Client: The target is a DUF4178 domain-containing protein from a Gemmatimonadota bacterium.

Target sequence: MPEAPQWARVRGEVNCHVRRGAWYEVLRLTPEDAVLEVNRQPVRLERASLEIVPRRPERWSVVDRPRDSVDMPMSWGSRYVVCPRCCHRQSLSGQPAQLPCAMCGGVFAIAWDDHP

Starting binder: GVMTIEELEKRVKKLKKEIEKFKEEYRRLKREGKEKEAEEVLKRLIKFMREKVVDYDDAKFIKEGFLEEVKNQ

A model of the two together, with the target as the first chain:
Amino acid sequence: MPEAPQWARVRGEVNCHVRRGAWYEVLRLTPEDAVLEVNRQPVRLERASLEIVPRRPERWSVVDRPRDSVDMPMSWGSRYVVCPRCCHRQSLSGQPAQLPCAMCGGVFAIAWDDHP
Amino acid sequence: GVMTIEELEKRVKKLKKEIEKFKEEYRRLKREGKEKEAEEVLKRLIKFMREKVVDYDDAKFIKEGFLEEVKNQ
Repeated sequence: MPEAPQWARVRGEVNCHVRRGAWYEVLRLTPEDAVLEVNRQPVRLERASLEIVPRRPERWSVVDRPRDSVDMPMSWGSRYVVCPRCCHRQSLSGQPAQLPCAMCGGVFAIAWDDHP
Repeated sequence: GVMTIEELEKRVKKLKKEIEKFKEEYRRLKREGKEKEAEEVLKRLIKFMREKVVDYDDAKFIKEGFLEEVKNQ
């Protein structure tokens, strides 16, 4: 049987120009590298830069305002969330337990205890 | 083929440069009082970013930050 795909997110301390907080399907994995499906573009990243899990995540990633985010809208405050299904980024009010995605319509819990 | 992080970085830099060119042209036209031309440049920037933005971590924020700047003028 084919194995279920693994999923990867860039670790929060690493800037790889790939969307921080987003979970991408792992297309290929070696001891040193992973190839991720980033919006239909295979991208090779160092395995050490990634958090890899065996099943598709179903919770929003919470991303703290990046230090280099001079262009981030001030109306978004100190953090935002990233949809586990479609990678859409959304601003956030308060600390809700779950949130619908404005892009794909899915409703997911928020991973308040799991920062990238 | 498979894109390396170095190739992705180059693509992101080119995209940022294109966005800055649109922003500079918009600002120049606004200073010159050419409101209609400035609005057309803004429309072209929004279209350009809609077509290119999805791939890159900071490109969306560059767009949203500039749109807030425009809204507050």

Consultant: Every structure and binding outcome discussed here comes from computation, not from experiment.

Client: What does V2I do to the binder?

Consultant: It is predicted to leave binding about the same, so the starting design remains the running best. V2, in the binder's opening loop, rests against target V35, P42, V43 and R44. Isoleucine keeps all but V43, suggesting that this patch accepts a slightly larger branched hydrophobic side chain without rewarding it.

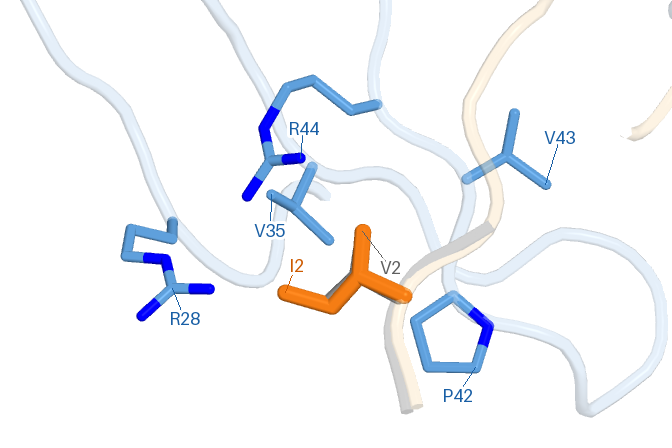
V2I beside target V35, P42, V43 and R44, with the old side chain gray, the new one orange and target residues blue. Dashes in these pictures mark polar contacts in a single prediction; a bond that most other predictions lack is treated as absent in the text.

Client: How about G1F+G65N+E68W?

Consultant: This variant is predicted to diminish binding and is dropped. Originally, G1's backbone hydrogen-bonds to target Q41. In helix 3, G65 grazes target D71 and P73, while E68 lies against P73 and hydrogen-bonds to target S75. The variant cannot be placed reliably on the target, so crowding or a lost S75 bond are only possible explanations.

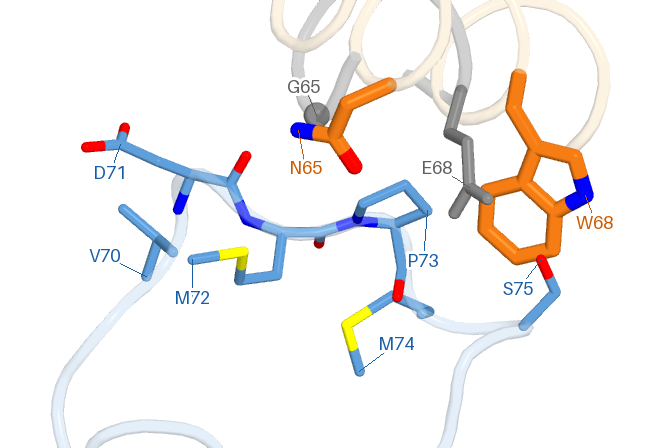
E68W and G65N near target D71, P73, M74 and S75.

Client: And E9V+D55V+E64K?

Consultant: These mutations are also predicted to diminish binding, leaving the running best unchanged. E9 in helix 1 meets target H17, D55 in the loop before helix 3 hydrogen-bonds to target N39, and E64 in helix 3 touches target P73. Each mutation removes an acid, but without a trustworthy model of the new complex, the cause stays open.

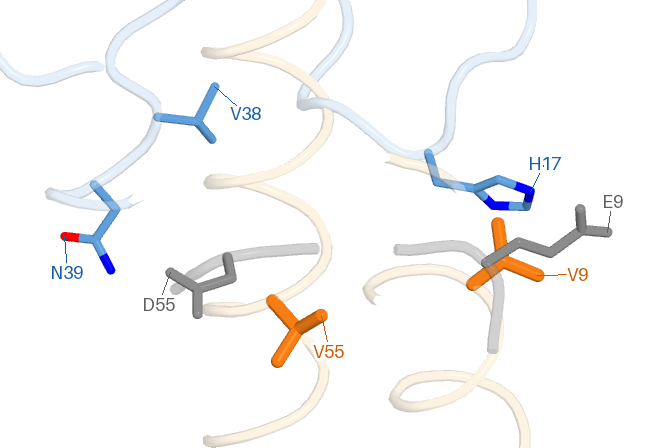
D55V and E9V laid onto the earlier design's pose, near target H17, V38 and N39.

Client: What happens with T4R+I62T+E68F?

Consultant: Diminished binding is the prediction, so none is kept. T4 in the opening loop skims target R44, and I62 in helix 3 leans on target D71. Phenylalanine could not reproduce E68's side-chain hydrogen bond to target S75, which may matter, but the variant's placement is too uncertain to tell.

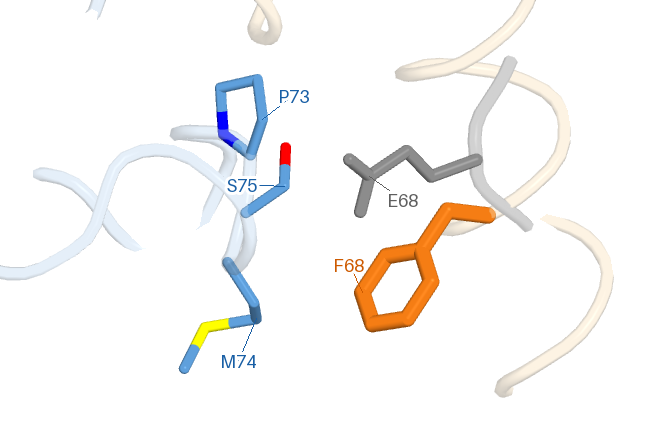
E68F laid onto the earlier design's pose, beside target P73, M74 and S75.

Client: What about K60Y?

Consultant: K60Y is predicted to boost binding and gives a new running best. In helix 3, lysine hardly reaches target R89, whereas tyrosine settles against it. An aromatic ring is plausibly a better neighbor for arginine than another positive charge. Nearby, binder V54 and D55 gain backbone hydrogen bonds to target R89 and R19 respectively, although binder I5 loses target L45 and binder F61 loses target P73.

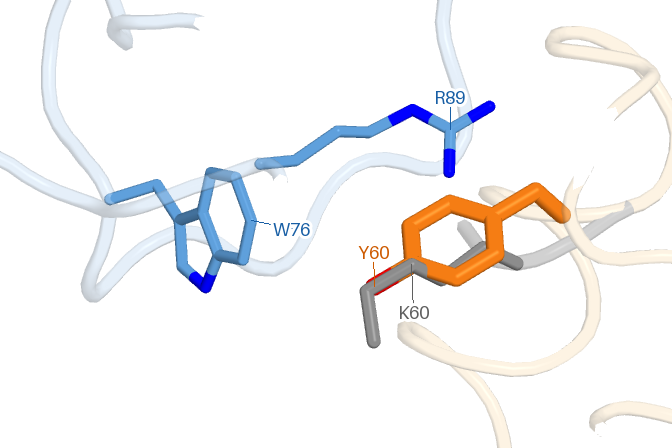
K60Y next to target W76 and R89.

Client: With Y60 in place, what does D57E+I62L do?

Consultant: Predicted binding hardly moves, and the pair is not carried forward. At the start of helix 3, the longer E57 keeps the salt bridge to target R89, adding another to target R20 and a hydrogen bond to target Y80. L62 touches target D71 as isoleucine does. The added contacts do not explain the flat result.

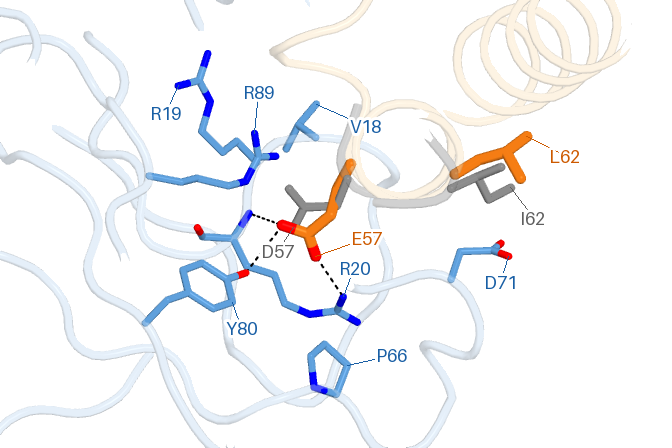
D57E and I62L among target R19, R20, D71, Y80 and R89.

Client: How does E9K+V54K+I62A fare?

Consultant: The combination is predicted to boost binding and becomes the running best. K9 still meets target H17. At the end of helix 2, K54 keeps valine's backbone hydrogen bond to target R89 and adds one to target R19, while A62 only brushes target D71. Binder L8 shifts from target H17 to V18, and binder F61 regains target P73. The gain may reflect a general resettling, and no mutation can be credited alone.

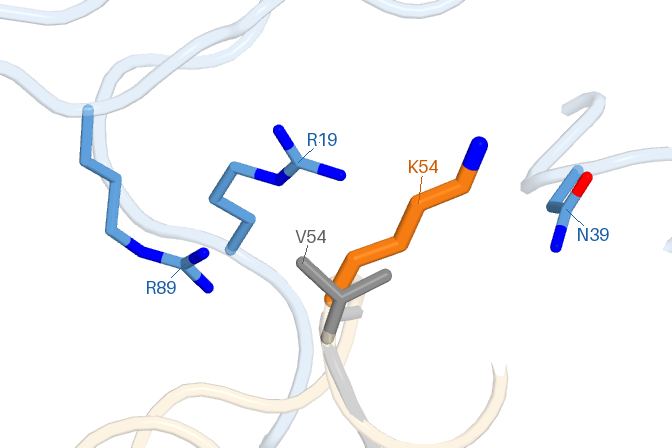
V54K near target R19, N39 and R89.

Client: What comes of adding T4I+K16D+E68K?

Consultant: They are predicted to diminish binding sharply and are discarded. Position 4 still only skims target R44, and position 16 in helix 1 has no stable target contact either way. E68, however, touches target P73 and hydrogen-bonds to target M74 and S75, while K68 retains just a faint touch on S75. That site probably prefers a hydrogen-bond acceptor, though the other mutations may contribute.

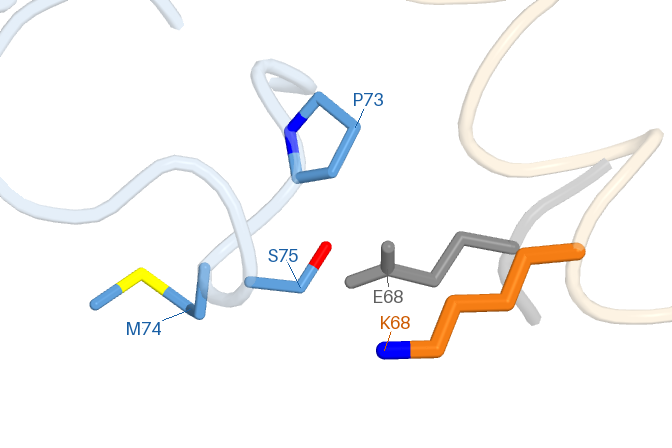
E68K beside target P73, M74 and S75.

Client: And V53L alone?

Consultant: It is predicted to diminish binding, so valine stays. Neither residue at this helix 2 position makes lasting contact with the target. Elsewhere, binder L8, D55 and F61 lose, respectively, contact with target V18, a hydrogen bond to N39 and contact with P73. Leucine may disturb the binder's own packing, but direct contacts offer no explanation.

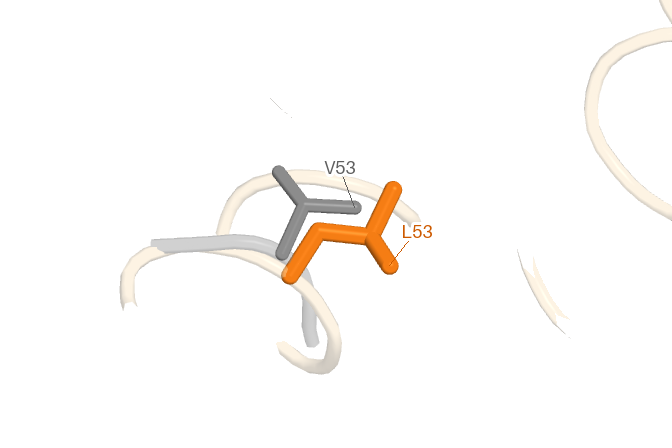
V53L, with no target residue close enough to be drawn.

Client: What is the outcome for G1L+D58T?

Consultant: The pair is predicted to diminish binding and is set aside. L1 preserves the backbone bond to target Q41. In helix 3, D58 lightly touches target N15 and H17, whereas T58 lies against target D68. Binder F61 also trades target P73 for S69, hinting that the helix sits differently.

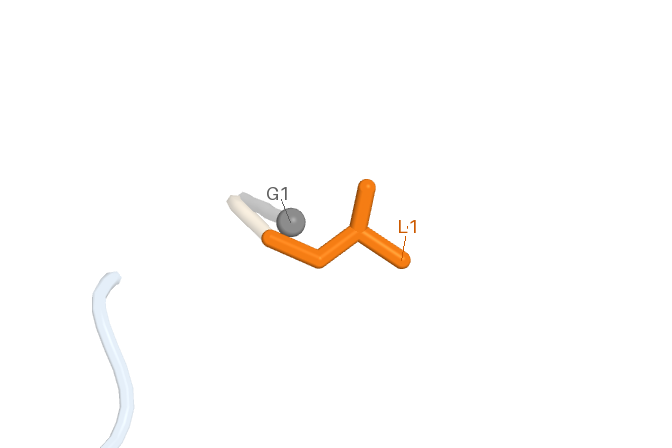
G1L, with no target residue near enough to appear.

Client: How about V2N+Y56L?

Consultant: Predicted binding is greatly diminished, and the running best stands. Asparagine puts a polar amide where V2 nestles against target V35, P42 and V43. Leucine replaces a loop tyrosine that only grazes target H17 and R89. Losing the hydrophobic fit at position 2 is a reasonable suspicion, but no dependable arrangement of the complex emerges, and Y56 could matter too.

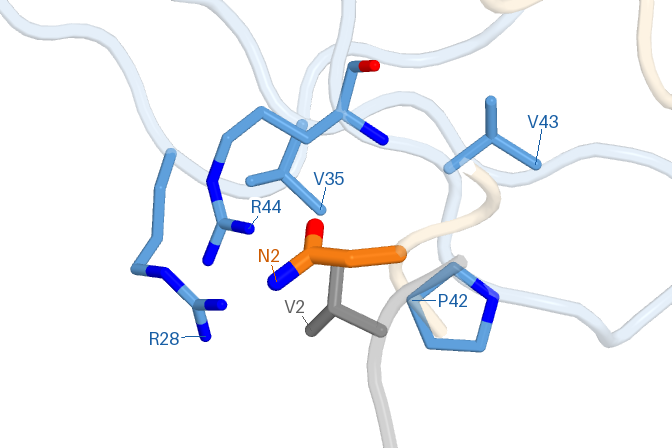
V2N laid onto the earlier design's pose, near target V35, P42, V43 and R44.

Client: What does M3H+D55W do?

Consultant: It is predicted to diminish binding, so neither mutation stays. H3 preserves the opening loop's backbone hydrogen bonds with target P42 and R44. W55 keeps the backbone bond to target R19 but gives up aspartate's salt bridge with it, along with contact to target V38. The missing charge may be costly, although binder G1 also loses its bond to target Q41.

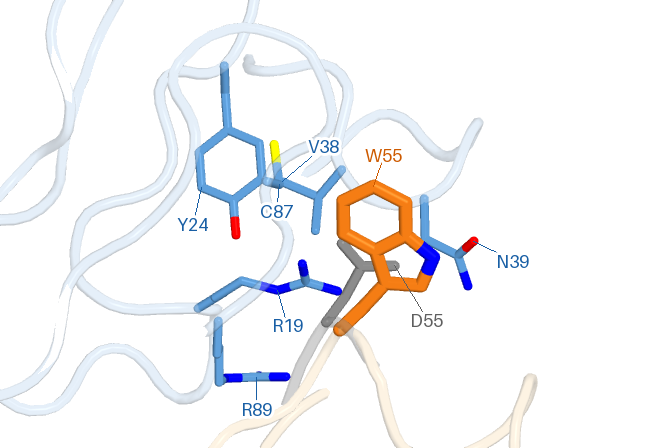
D55W among target R19, Y24, V38 and N39.

Client: And K9R+K54L+E64K?

Consultant: Together they are predicted to diminish binding and are not retained. R9 still touches target H17, L54 keeps the backbone bonds to target R19 and R89, and K64 reaches target W76 as well as P73. These contacts do not account for the decline. Elsewhere, binder E68 loses its bond to the backbone of target S75, which might contribute.

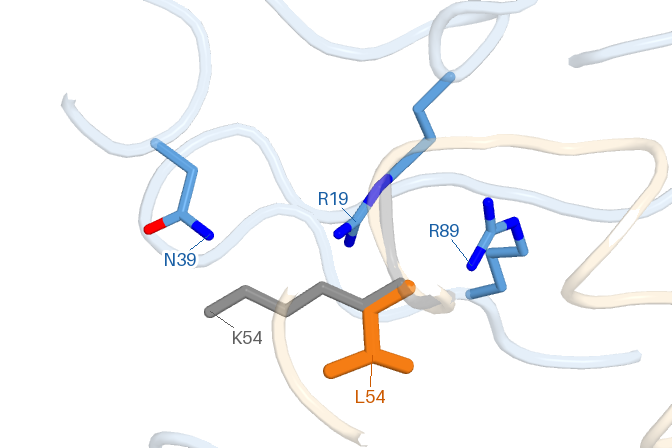
K54L near target R19, N39 and R89.

Client: What happens with K52N+A59F+F61L?

Consultant: This variant is predicted to diminish binding severely and is dropped. In helix 3, F61 fits among target D71, M72, P73, W76 and Y80, while L61 holds none of them. Position 52 in helix 2 stays off the interface, and F59 in helix 3 gains a backbone bond to target R89. Removing the ring from that largely hydrophobic pocket seems the likeliest cause.

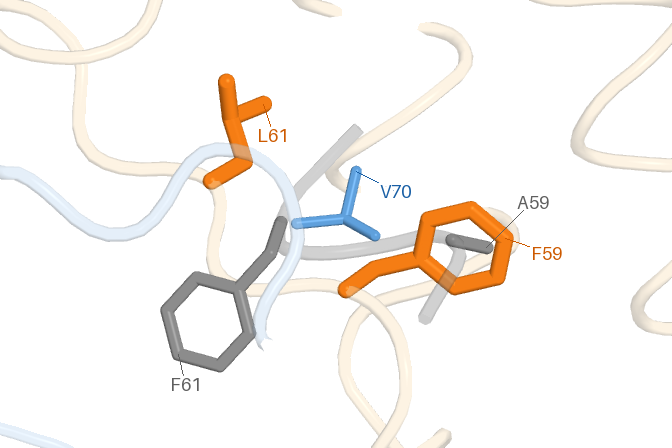
F61L and A59F near target V70, with the old binder laid onto the new pose.

Client: What about Y60A+F61I+A62T?

Consultant: These too are predicted to diminish binding by a wide margin, leaving the running best as it is. A60 scarcely reaches target R89. I61 touches target M72 and R89 but misses the rest of the pocket, and T62 only brushes target V70 and D71. Both aromatic rings disappear together, so their shares of the loss cannot be separated.

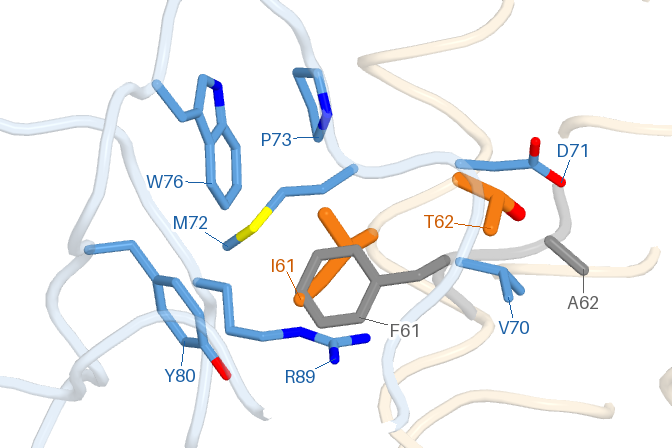
F61I and A62T near target D71, M72, P73, W76, Y80 and R89.

Client: How does G1W+F61Y+E68H turn out?

Consultant: The prediction is diminished binding, so it is not adopted. W1 rests on target Q41 without glycine's backbone bond. Y61 hydrogen-bonds to target Y80 but exchanges target P73 and W76 for P66 and S69, perhaps to accommodate its hydroxyl. H68 keeps target P73 but loses the bonds to M74 and S75. Any of these could contribute.

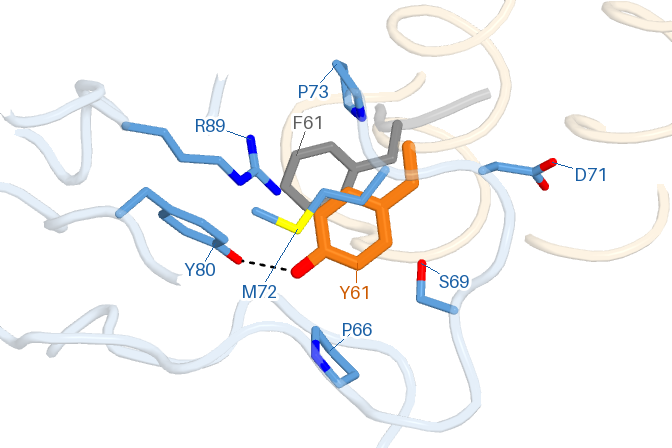
F61Y among target P66, S69, D71, M72, P73 and Y80.

Client: What does I5L+L8R do?

Consultant: This helix 1 pair is predicted to boost binding and joins the running best. Position 5 moves from target H17 to C16. R8 keeps leucine's contacts with target V18 and V43, while also lying against H17 and hydrogen-bonding to its backbone. Arginine plausibly suits the site by combining a hydrocarbon stem with a polar tip, though its effect is not isolated. Binder D55 also gains contact with target R19 and Y24 but loses its hydrogen bond to N39.

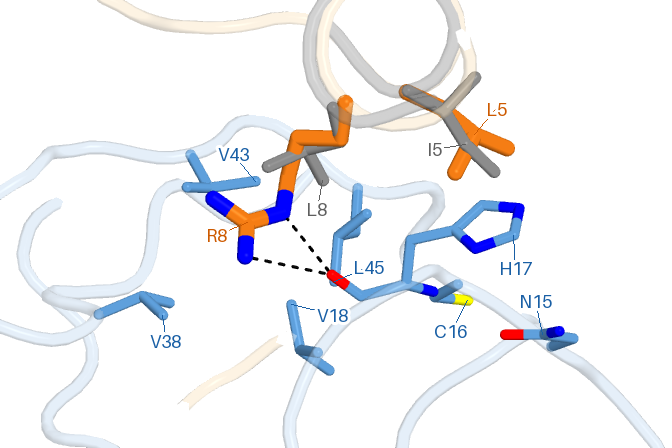
L8R and I5L beside target C16, H17, V18 and V43.

Client: Which design is best overall?

Consultant: The one carrying I5L+L8R+E9K+V54K+K60Y+I62A. It is predicted to bind far better than the starting design, and its interface is modelled with confidence.

Final binder: GVMTLEERKKRVKKLKKEIEKFKEEYRRLKREGKEKEAEEVLKRLIKFMREKVKDYDDAYFAKEGFLEEVKNQ

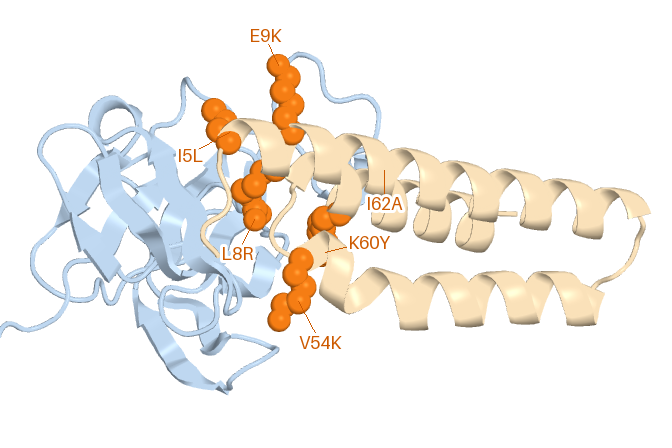
The whole final complex, with the target pale blue, the binder pale orange and side chains that differ from the start as orange spheres.

Client: So what does this target want from a binder?

Consultant: The predictions favor a branched hydrophobic residue, valine or isoleucine, at binder position 2, with the backbone of position 3 paired to target P42 and R44. In helix 1, they favor L5 together with R8, covering target C16, H17, V18 and V43.

Around target R19 and R89, the preferred design offers backbone hydrogen bonds from position 54, acids at 55 and 57, and tyrosine at 60. Either aspartate or glutamate appears acceptable at 57. K60Y is the only predicted gain traced to a single mutation, whereas K9, K54 and A62 are supported only as a group.

Further along helix 3, the predictions favor phenylalanine at 61 for the pocket formed by target M72, P73, W76 and Y80, and glutamate at 68 to hydrogen-bond with target S75. They argue against replacing binder D55, F61 or E68, or introducing V2N or E64K, although all that evidence comes from combined mutations. They also favor keeping V53, where even a conservative change away from the interface diminishes predicted binding.